# Bacterio-opsin activator minibinder: what each mutation did

The target is Bacterio-opsin activator, from Haloferacales; the sequence may be one domain of it.

Target sequence: MKYARLRVHHDPERRHPMHSFEMHHDDIERATLLHWNTVLDGTNAMVFRIRGDPEPFRAKLDARAATVAYALTDPVDGVFYCCVRDRATDADRRYIDAFARGTLVVVPPVAFEPDGTTRVTLVGTPADIDAAVEALPAGMRATVESVGPYRRRAGPSGPRLTDRQREAVAAAVDCGYYDSPREGTVADVAAALDVAPGTAAEHLRKAEATLMRRAVGGATDA

Starting binder: MLTMTAMFLGYLHYRKNGSEEKLKKFLKKNLKVSDEQAEIIVDIIVEYPDDFEKEFPAFFKEFSN

Modelled complex:
């Protein structure tokens, strides 16, 4: 699994009109898309987070014939939210479908950049990411800005101990190897596993390294 | 996008119920996501709840009727 950041380039006719609004107004610093779905009645439902002045944005929505309904929040620290329904196109459905393949997960937000590009974060296999890029509708293209390994979180579903490492830790706990004062030895663990003491020590060292990395990763990510 | 919808609804479900196992069941039963997608979505929702709260739920109340 990979964590990928894409930059999507839109021909002007494929760009969302509210994105074009951001590009041409100095009073909108940033817009991000938190939620987008195309509903069976042929509308989009979208939620935007916007840093800037809500009044120019409201005026654009009021002037736009495709807007079905919207609501804006009052700004808090220069940020407001917009929930909007507007008419969807077949191109909107094709764009959504490009990312609805394989194991892909689109991680919000989608960032609308002042240069007319959007940034999208994905989790998935390299093959599924490449296929999504190739499936974008005409007038859109994507470049990969960065990729990295997707790491499972260090919580209960984090990196797993091997079966032998788990057995070694369980035996160590049972014999008091991890007690203070220590009540068991590596030799006690080795006897429980029916292995040489050096083998038991290596299982414990590897298990401890895995668990300690998980504990520090979970503590520092917050 | 469907996975954005699953993230949004999955977060609200997890906030209400607080159970990772119930969240996995909810996603697979009620949303057309694969097992692999459901695991990724659960990991993101569970691991970073405060960051997720900033982006989505503070304003859900203002759009509810």
């Amino acid at each position: 699994m990979k964590y990928a950041r894409l930059r999507v380039h839109h021909d002007p006719e494929r760009r969302h009109p509210m994105h074009s609004f951001e590009m041409h107004h100095d009073d909108i610093e940033r817009a991000t898309l938190l939620h987008w779905n195309t509903v069976l009645d042929g509308t989009n439902a979208m939620v935007f987070r916007i840093r800037g002045d809500p009044e120019p944005f409201r005026a654009k929505l009021d002037a736009r014939a495709a807007t079905v309904a919207y609501a804006l929040t009052d700004p808090v620290d220069g940020v407001f939210y917009c929930c909007v329904r507007d008419r969807a196109t077949d191109a909107d459905r094709r764009y959504i479908d490009a990312f609805a393949r394989g194991t892909l997960v689109v991680v919000p937000p989608v960032a609308f950049e002042p240069d007319g590009t959007t940034r999208v974060t994905l989790v998935g296999t390299p093959a599924d990411i490449d296929a999504a890029v190739e499936a974008l509708p005409a007038g859109m293209r994507a470049t990969v800005e960065s990729v990295g390994p997707y790491r499972r979180r260090a919580g209960p579903s984090g990196p797993r101990l091997t079966d032998r490492q788990r057995e070694a830790v369980a035996a160590a706990v049972d014999c008091g190897y991890y007690d203070s004062p220590r009540e068991g030895t590596v030799a006690d663990v080795a006897a429980a596993l029916d292995v040489a003491p050096g083998t038991a020590a290596e299982h414990l060292r590897k298990a401890e390294a895995t668990l300690m990395r998980r504990a520090v990763g979970g503590a520092t990510d917050a | 996008m469907l996975t954005m919808t699953a993230m949004f609804l999955g977060y609200l479900h997890y906030r209400k119920n607080g159970s990772e196992e119930k969240l996995k069941k909810f996603l697979k039963k009620n949303l057309k996501v694969s097992d692999e997608q459901a695991e990724i979505i659960v990991d993101i929702i569970v691991e970073y709840p405060d960051d997720f709260e900033k982006e989505f739920p503070a304003f859900f109340k203002e759009f509810s009727n």

Everything below, structures and binding outcomes alike, was computed from predicted complexes; nothing has been measured.

## 1. D43Y

One mutation was made to the binder, D43Y, and the predicted outcome for binding was a decline. Residue 43 sits in helix 3. Neither the starting design nor the mutant was placed reliably on the target, so no contact could be compared. The mutation swapped a small, negatively charged side chain for a large, neutral aromatic one. Losing the charge may have mattered, but that is only an inference. D43 was kept.

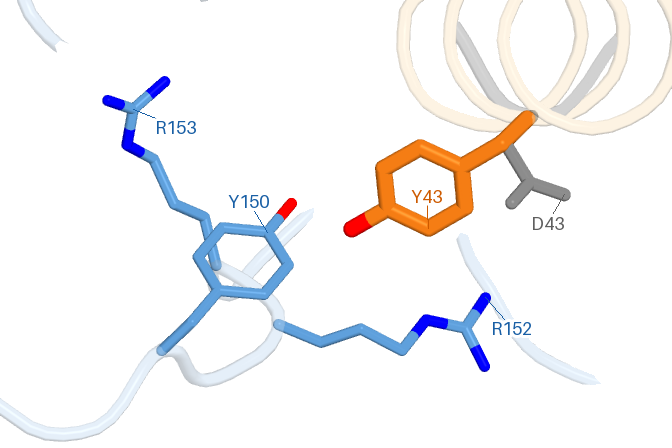
Close-up of D43Y, old side chain gray, new one orange and target residues Y150, R152 and R153 blue, with the old binder laid onto the new pose. Only one of the repeated predictions is pictured each time, with dashes for its possible hydrogen bonds; the text follows the consensus of the predictions, so the two can differ.

## 2. F56M

With F56M, the binder was expected to bind about as tightly as before. Residue 56 lies in the loop after helix 3. The mutation replaced an aromatic ring with a flexible, unbranched side chain, and both are hydrophobic. That shared character may be why little changed, though the binder's position on the target was still too uncertain to show what either side chain touched. The working design kept F56.

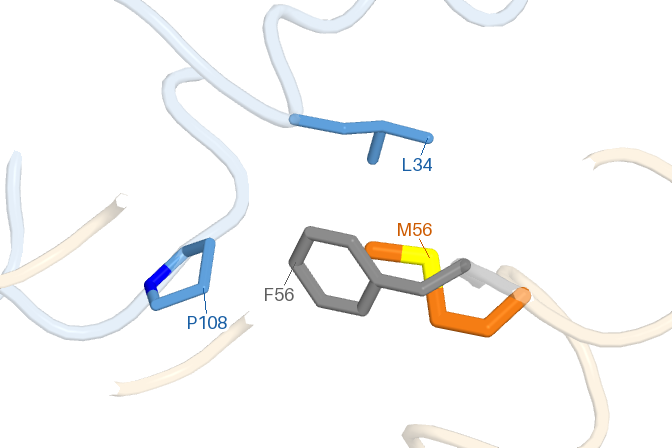
Close-up of F56M, with target residues L34 and P108.

## 3. F8Y and Y48N

Applied together to the working design, F8Y and Y48N were predicted to disfavor binding. Residue 8 is in helix 1, where the mutation added a polar hydroxyl to an aromatic ring. Residue 48 is near the end of helix 3, where a large aromatic side chain became a small polar one. Both changes made the binder less hydrophobic, which may have contributed. Without a dependable pose, the contacts could not say more, and the double mutant cannot show which mutation did the harm. Neither was carried forward.

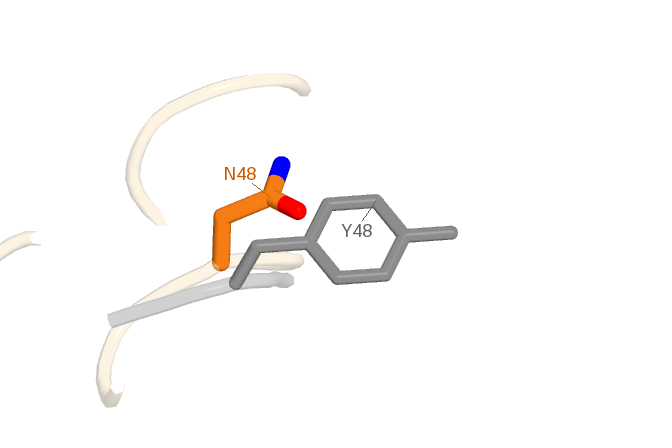
Close-up of Y48N, with the old binder laid onto the new pose; no target residue is close enough to be drawn.

## 4. E55D

Following E55D, the complex with the target was modelled as about equally stable. Residue 55 is at the end of helix 3. Aspartate carries the same negative charge as glutamate on a side chain one carbon shorter, so a small effect is unsurprising. No reliable contact was available before or after the mutation to test that reading. E55 stayed in the working design.

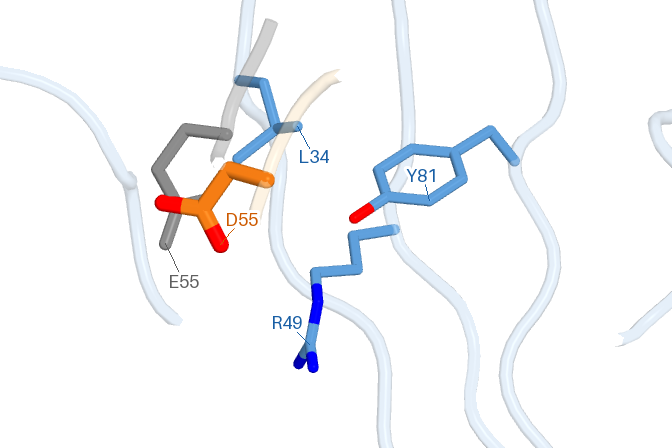
Close-up of E55D, with target residues L34, R49 and Y81.

## 5. E47I

E47I probably made little or no difference to binding, according to the prediction. Here the chemistry changed sharply: a charged side chain in helix 3 became a hydrophobic one. One possible reading is that this position did little at the interface, but the binder was still not confidently placed, so its contacts could not confirm that. The mutation was not adopted.

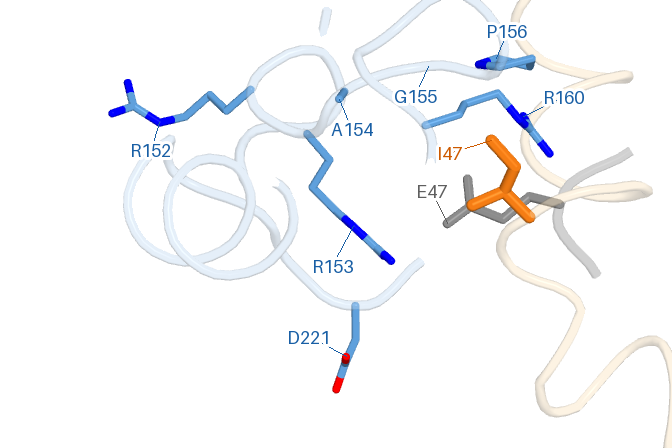
Close-up of E47I, with target residues R152, R153, A154, G155, P156, R160 and D221.

## 6. V46A and P49Y

In the V46A, P49Y mutant, the bond with the target was predicted to be stronger than in the working design. Both positions are in the later part of helix 3. Before the mutations, neither had a dependable contact. Afterwards the model gave a usable pose, in which binder A46 lay only at the fringe of target R153 and R160, while binder Y49 rested against target R160.

An aromatic ring can pack well against the long side chain of an arginine, which may be part of the gain. The mutations were tried only as a pair, however, so their shares are unknown. Both were carried forward.

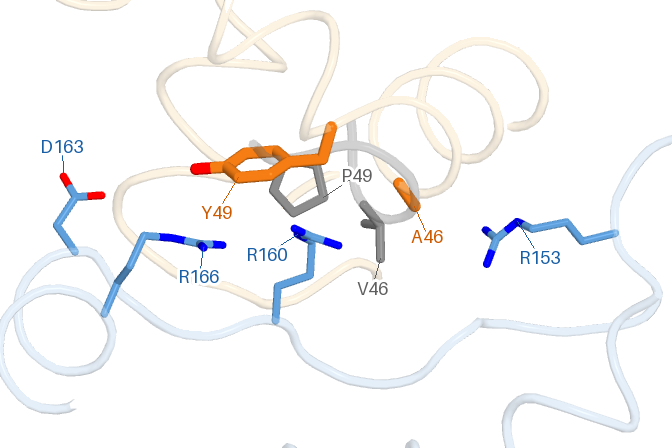
Close-up of V46A and P49Y, with target residues R153, R160, D163 and R166.

## 7. M7F

The next change to the binder was M7F, and the predicted outcome was an improvement. Residue 7 is in helix 1. In the working design, M7 packed against target V105 and P108. F7 kept both contacts and added target V107.

This stretch of the target is hydrophobic, and the broad aromatic ring probably covered more of it. The gain came despite two losses elsewhere: binder I40 no longer packed on target M1, nor binder I41 on target V105. F7 joined the working design.

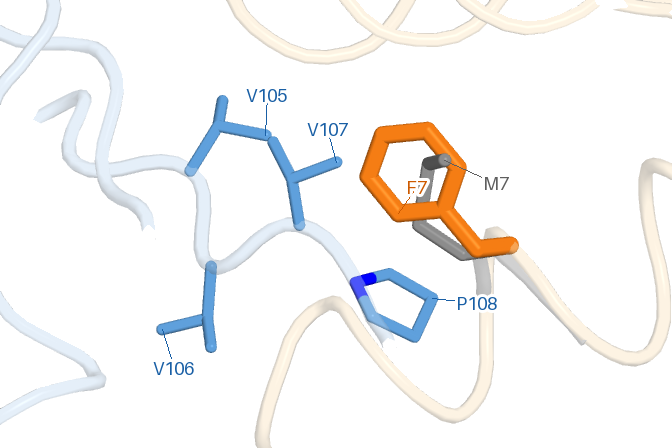
Close-up of M7F, with target residues V105, V106, V107 and P108.

## 8. F56Y

With F56Y, the binder was expected to bind more tightly. F56, in the loop after helix 3, had packed against target L34. Y56 kept that packing, and its side chain also formed a hydrogen bond to the backbone of L34. Binder F60 gained a contact with target C83 as well.

Tyrosine retains the aromatic ring while adding a polar group, so it could serve both the hydrophobic side chain and the polar backbone of the same target residue. That is a plausible reason for the gain. Y56 was adopted.

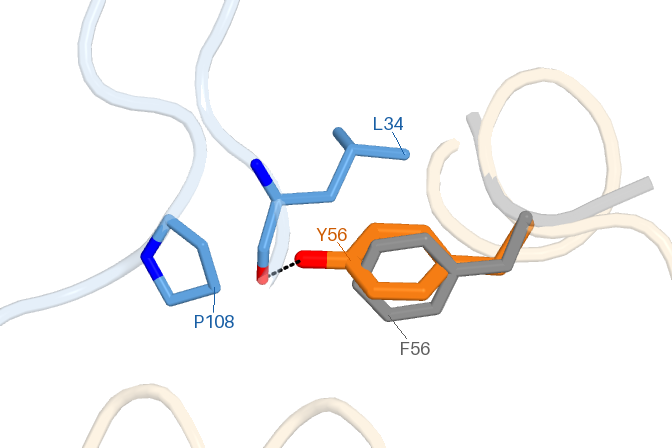
Close-up of F56Y, with target residues L34 and P108.

## 9. I45M

Applied to the working design, I45M was predicted to disfavor binding. Residue 45, in helix 3, had no steady contact with the target as isoleucine or as methionine.

The differences lay elsewhere. Binder F60 lost its packing on target V47 and C83, and P57 lost target Y81. In exchange, A58 reached target Y81, while E62 and F63 reached target T73. These changes pull in both directions and do not settle why the mutant fared worse. I45 was retained.

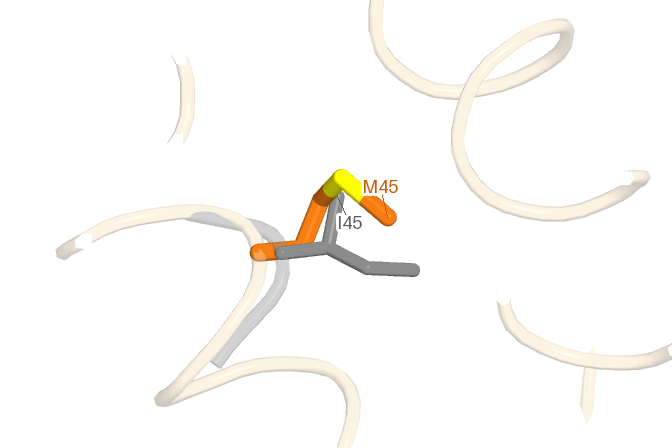
Close-up of I45M; no target residue is close enough to be drawn.

## 10. F8L

Following F8L, the complex was predicted to be about as stable as before. In helix 1, F8 packed on target H35, and L8 did the same. Both side chains are hydrophobic, which probably explains how one could stand in for the other.

Binder F60 again lost its contacts with target V47 and C83, as it had with I45M, yet this time the outcome barely moved. Those losses alone therefore do not account for the earlier decline. The working design kept F8.

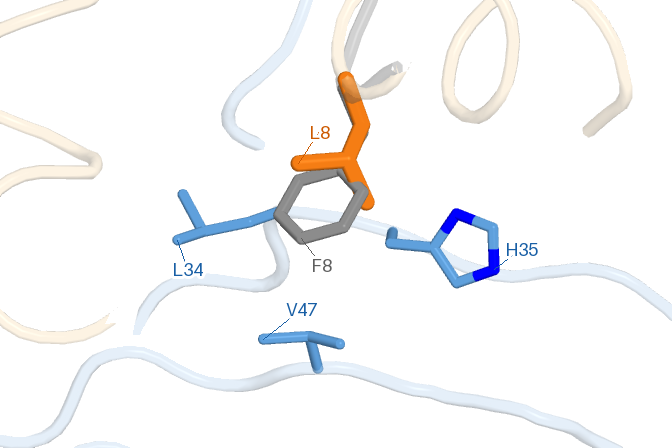
Close-up of F8L, with target residues L34, H35 and V47.

## 11. E55L and A58P

Together, E55L and A58P probably impaired binding, by the same kind of prediction. At the end of helix 3, the backbone of E55 had hydrogen-bonded to target Y81. L55 instead packed on target V47 and Y81. Residue 58, in the following loop, had no steady target contact as alanine or as proline.

The pose also shifted. Binder M4 lost target L33, and T3 lost both its packing on target V105 and its hydrogen bond to the backbone of V106. New contacts from M1 and M4 evidently did not compensate. The two mutations cannot be separated here, and neither was kept.

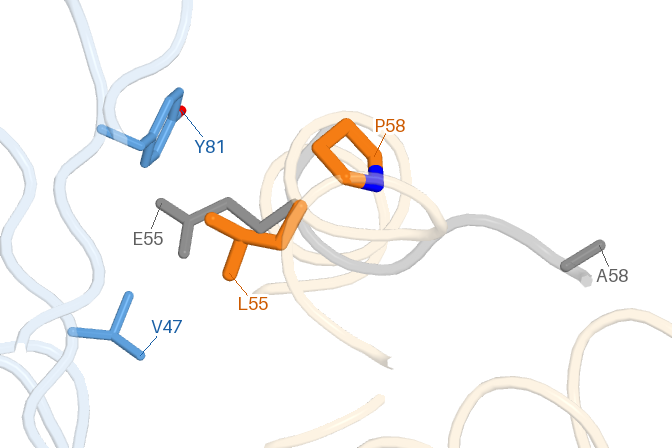
Close-up of E55L and A58P, with target residues V47 and Y81 and the old binder laid onto the new pose.

## 12. E39D

In the E39D mutant, the bond with the target was predicted to be about as strong as in the working design. E39, in helix 3, packed on target R152 and formed a salt bridge with it. D39 preserved both interactions.

The negative charge facing an arginine was probably what counted, with the shorter side chain still able to reach. Binder E20 and D43 also gained salt bridges with target R160, but without a clear benefit overall. E39 remained in place.

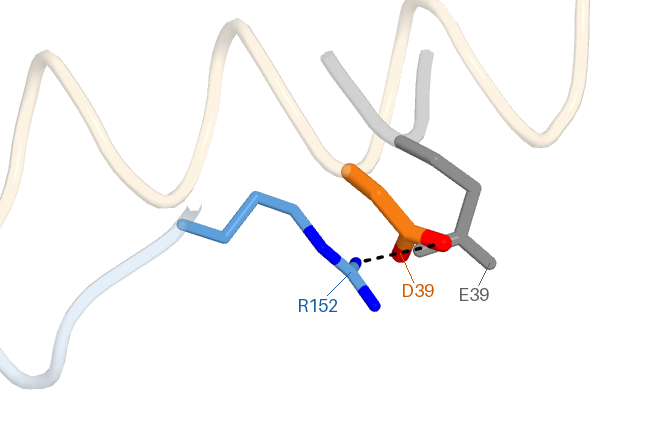
Close-up of E39D, with target residue R152.

## 13. R15Y

The binder was changed by R15Y, and the predicted outcome was an improvement. R15, in helix 1, had only grazed target L161, T162, D163 and R166. Y15 made no steady target contact at all.

The pose shifted, and binder M1 now packed on target W36, F99 and V106. Some contacts were lost: the backbone hydrogen bond from E55 to target Y81, P57 against Y81, and F59 against T73. The added hydrophobic contact at M1 may have helped, but nothing Y15 touched explains the gain directly. Y15 was carried forward.

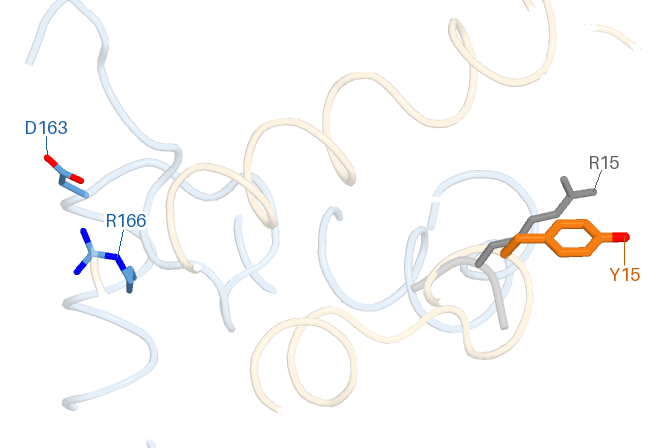
Close-up of R15Y, with target residues D163 and R166.

## 14. H13F and E55L

With H13F and E55L together, the binder was expected to bind far less tightly. H13, in helix 1, had no steady target contact. E55 was much busier: it packed on target R49, formed a salt bridge with it, and hydrogen-bonded to it through its backbone.

In the double mutant the binder was no longer placed reliably. Leucine cannot form a salt bridge, so losing the charge opposite R49 may have contributed, but the pair does not reveal how the damage was divided. Both mutations were dropped.

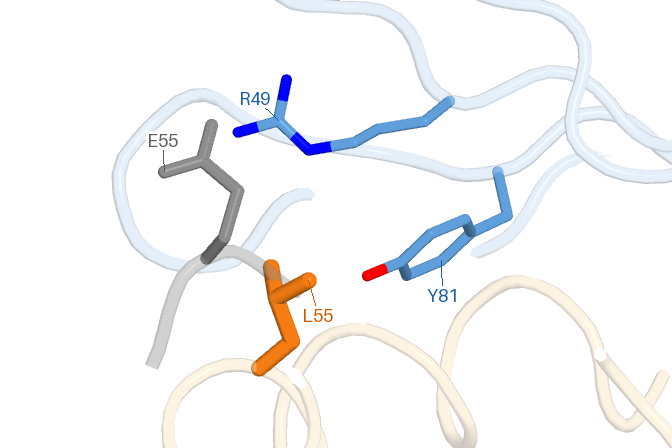
Close-up of E55L, laid onto the earlier design's pose, with target residues R49 and Y81.

## 15. M4L and F63Y

Applied to the working design, M4L and F63Y together were predicted to disfavor binding strongly. In helix 1, M4 had packed on target L33, L34, H35, V106 and V110; L4 kept only V106 and added P108. In helix 4, F63 had packed on target V47, Y81 and C83; Y63 kept only C83.

The pose shifted, and binder M1 also lost target W36 and F99. So much lost hydrophobic contact fits the large decline, though the two mutations share the responsibility in unknown proportion. M4 and F63 were both retained.

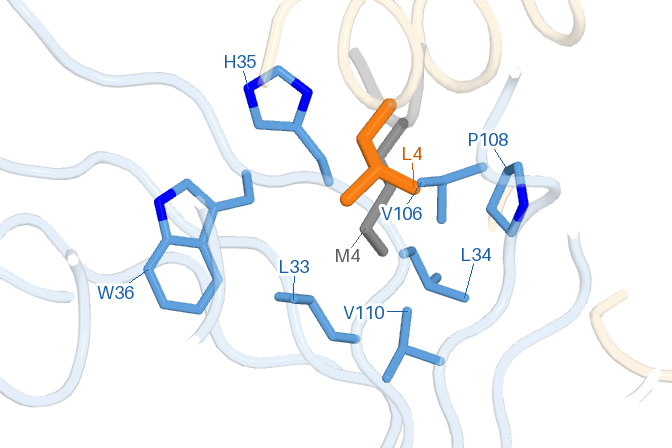
Close-up of M4L, with target residues L33, L34, H35, W36, V106, P108 and V110.

## 16. K54E and E62K

Following K54E and E62K, the complex was predicted to be far less stable. Residue 54, in helix 3, had no steady target contact with either side chain. In helix 4, E62 had packed on target T73, whereas K62 only skimmed target A71.

Elsewhere, binder M1 lost target W36, E55 lost its packing on R49, and P57 lost V79. Each mutation reversed a charge, which may have disturbed the binder or its fit, but the contacts do not show which one mattered more. Neither entered the working design.

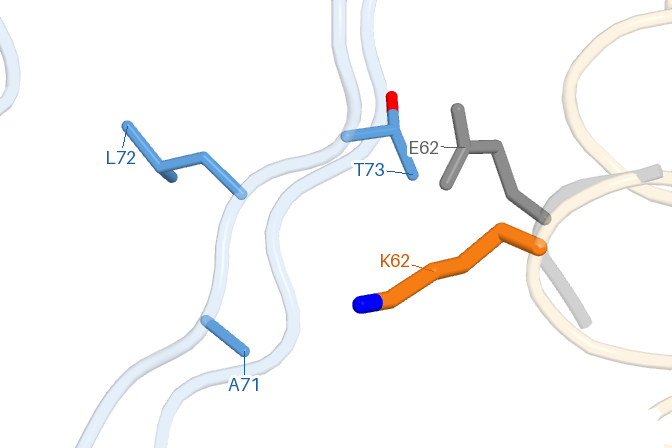
Close-up of E62K, with target residues A71, L72 and T73.

## 17. H13F

H13F, now on its own, probably impaired binding severely, again as a prediction. Residue 13 had no steady target contact before or after the mutation, so the harm was not visible at the site itself.

Around it, the backbone hydrogen bond from binder E55 moved from target R49 to Y81, and both E55 and Y56 stopped packing on R49. Replacing a polar side chain with a larger hydrophobic one may have disturbed the binder indirectly. This result shows that H13F alone was enough for a large predicted loss; what E55L added in the earlier pair remains unknown. H13 was kept.

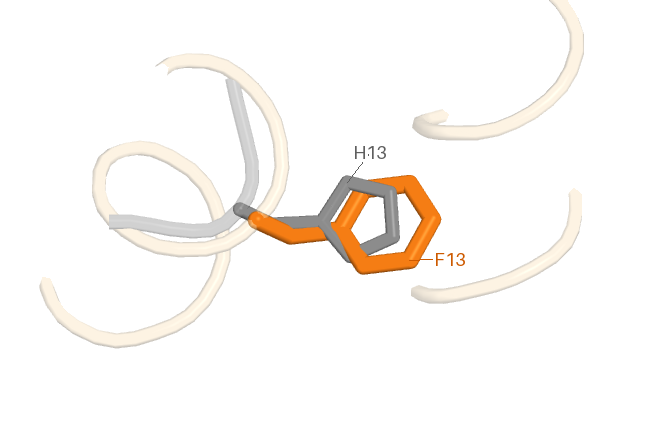
Close-up of H13F; no target residue is close enough to be drawn.

## The final design

The best design overall was the R15Y mutant, which also carried V46A, P49Y, M7F and F56Y. It was predicted to bind far better than the starting binder, with a confidently modelled interface.

Final binder: MLTMTAFFLGYLHYYKNGSEEKLKKFLKKNLKVSDEQAEIIVDIIAEYYDDFEKEYPAFFKEFSN

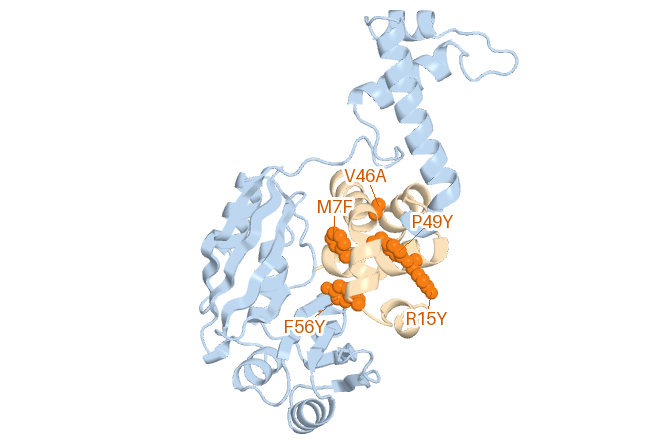
The whole final complex, target pale blue and binder pale orange, with the side chains that differ from the start shown as orange spheres.

## What this target wants from a binder

The predictions favored a hydrophobic face on helix 1. In the final model, M1, M4 and F7 covered target residues including W36, L34, V105, V106 and P108. Phenylalanine was preferred to methionine at 7, while 8 accepted phenylalanine or leucine. Changing M4 is risky, though its only test was paired with F63Y.

Helix 3 needed acids facing the target's arginines: E39 toward R152, D43 toward R153 and E55 toward R49. Aspartate served as well as glutamate at 39. D43Y was unfavorable, and E55L appeared only in pairs that did worse. E55D looked neutral, but only before the pose was reliable.

After helix 3, an aromatic residue with a polar group suited position 56. In helix 4, F63 filled a hydrophobic site beside target V47, Y81 and C83, so adding polarity there is best approached with caution.

The predictions also favored leaving H13 and I45 alone, even though neither steadily touched the target. Y15 and the A46, Y49 pair are worth keeping, although the reasons for their benefit are less certain. Charge reversals at 54 and 62 are best avoided together, since their separate effects are unknown.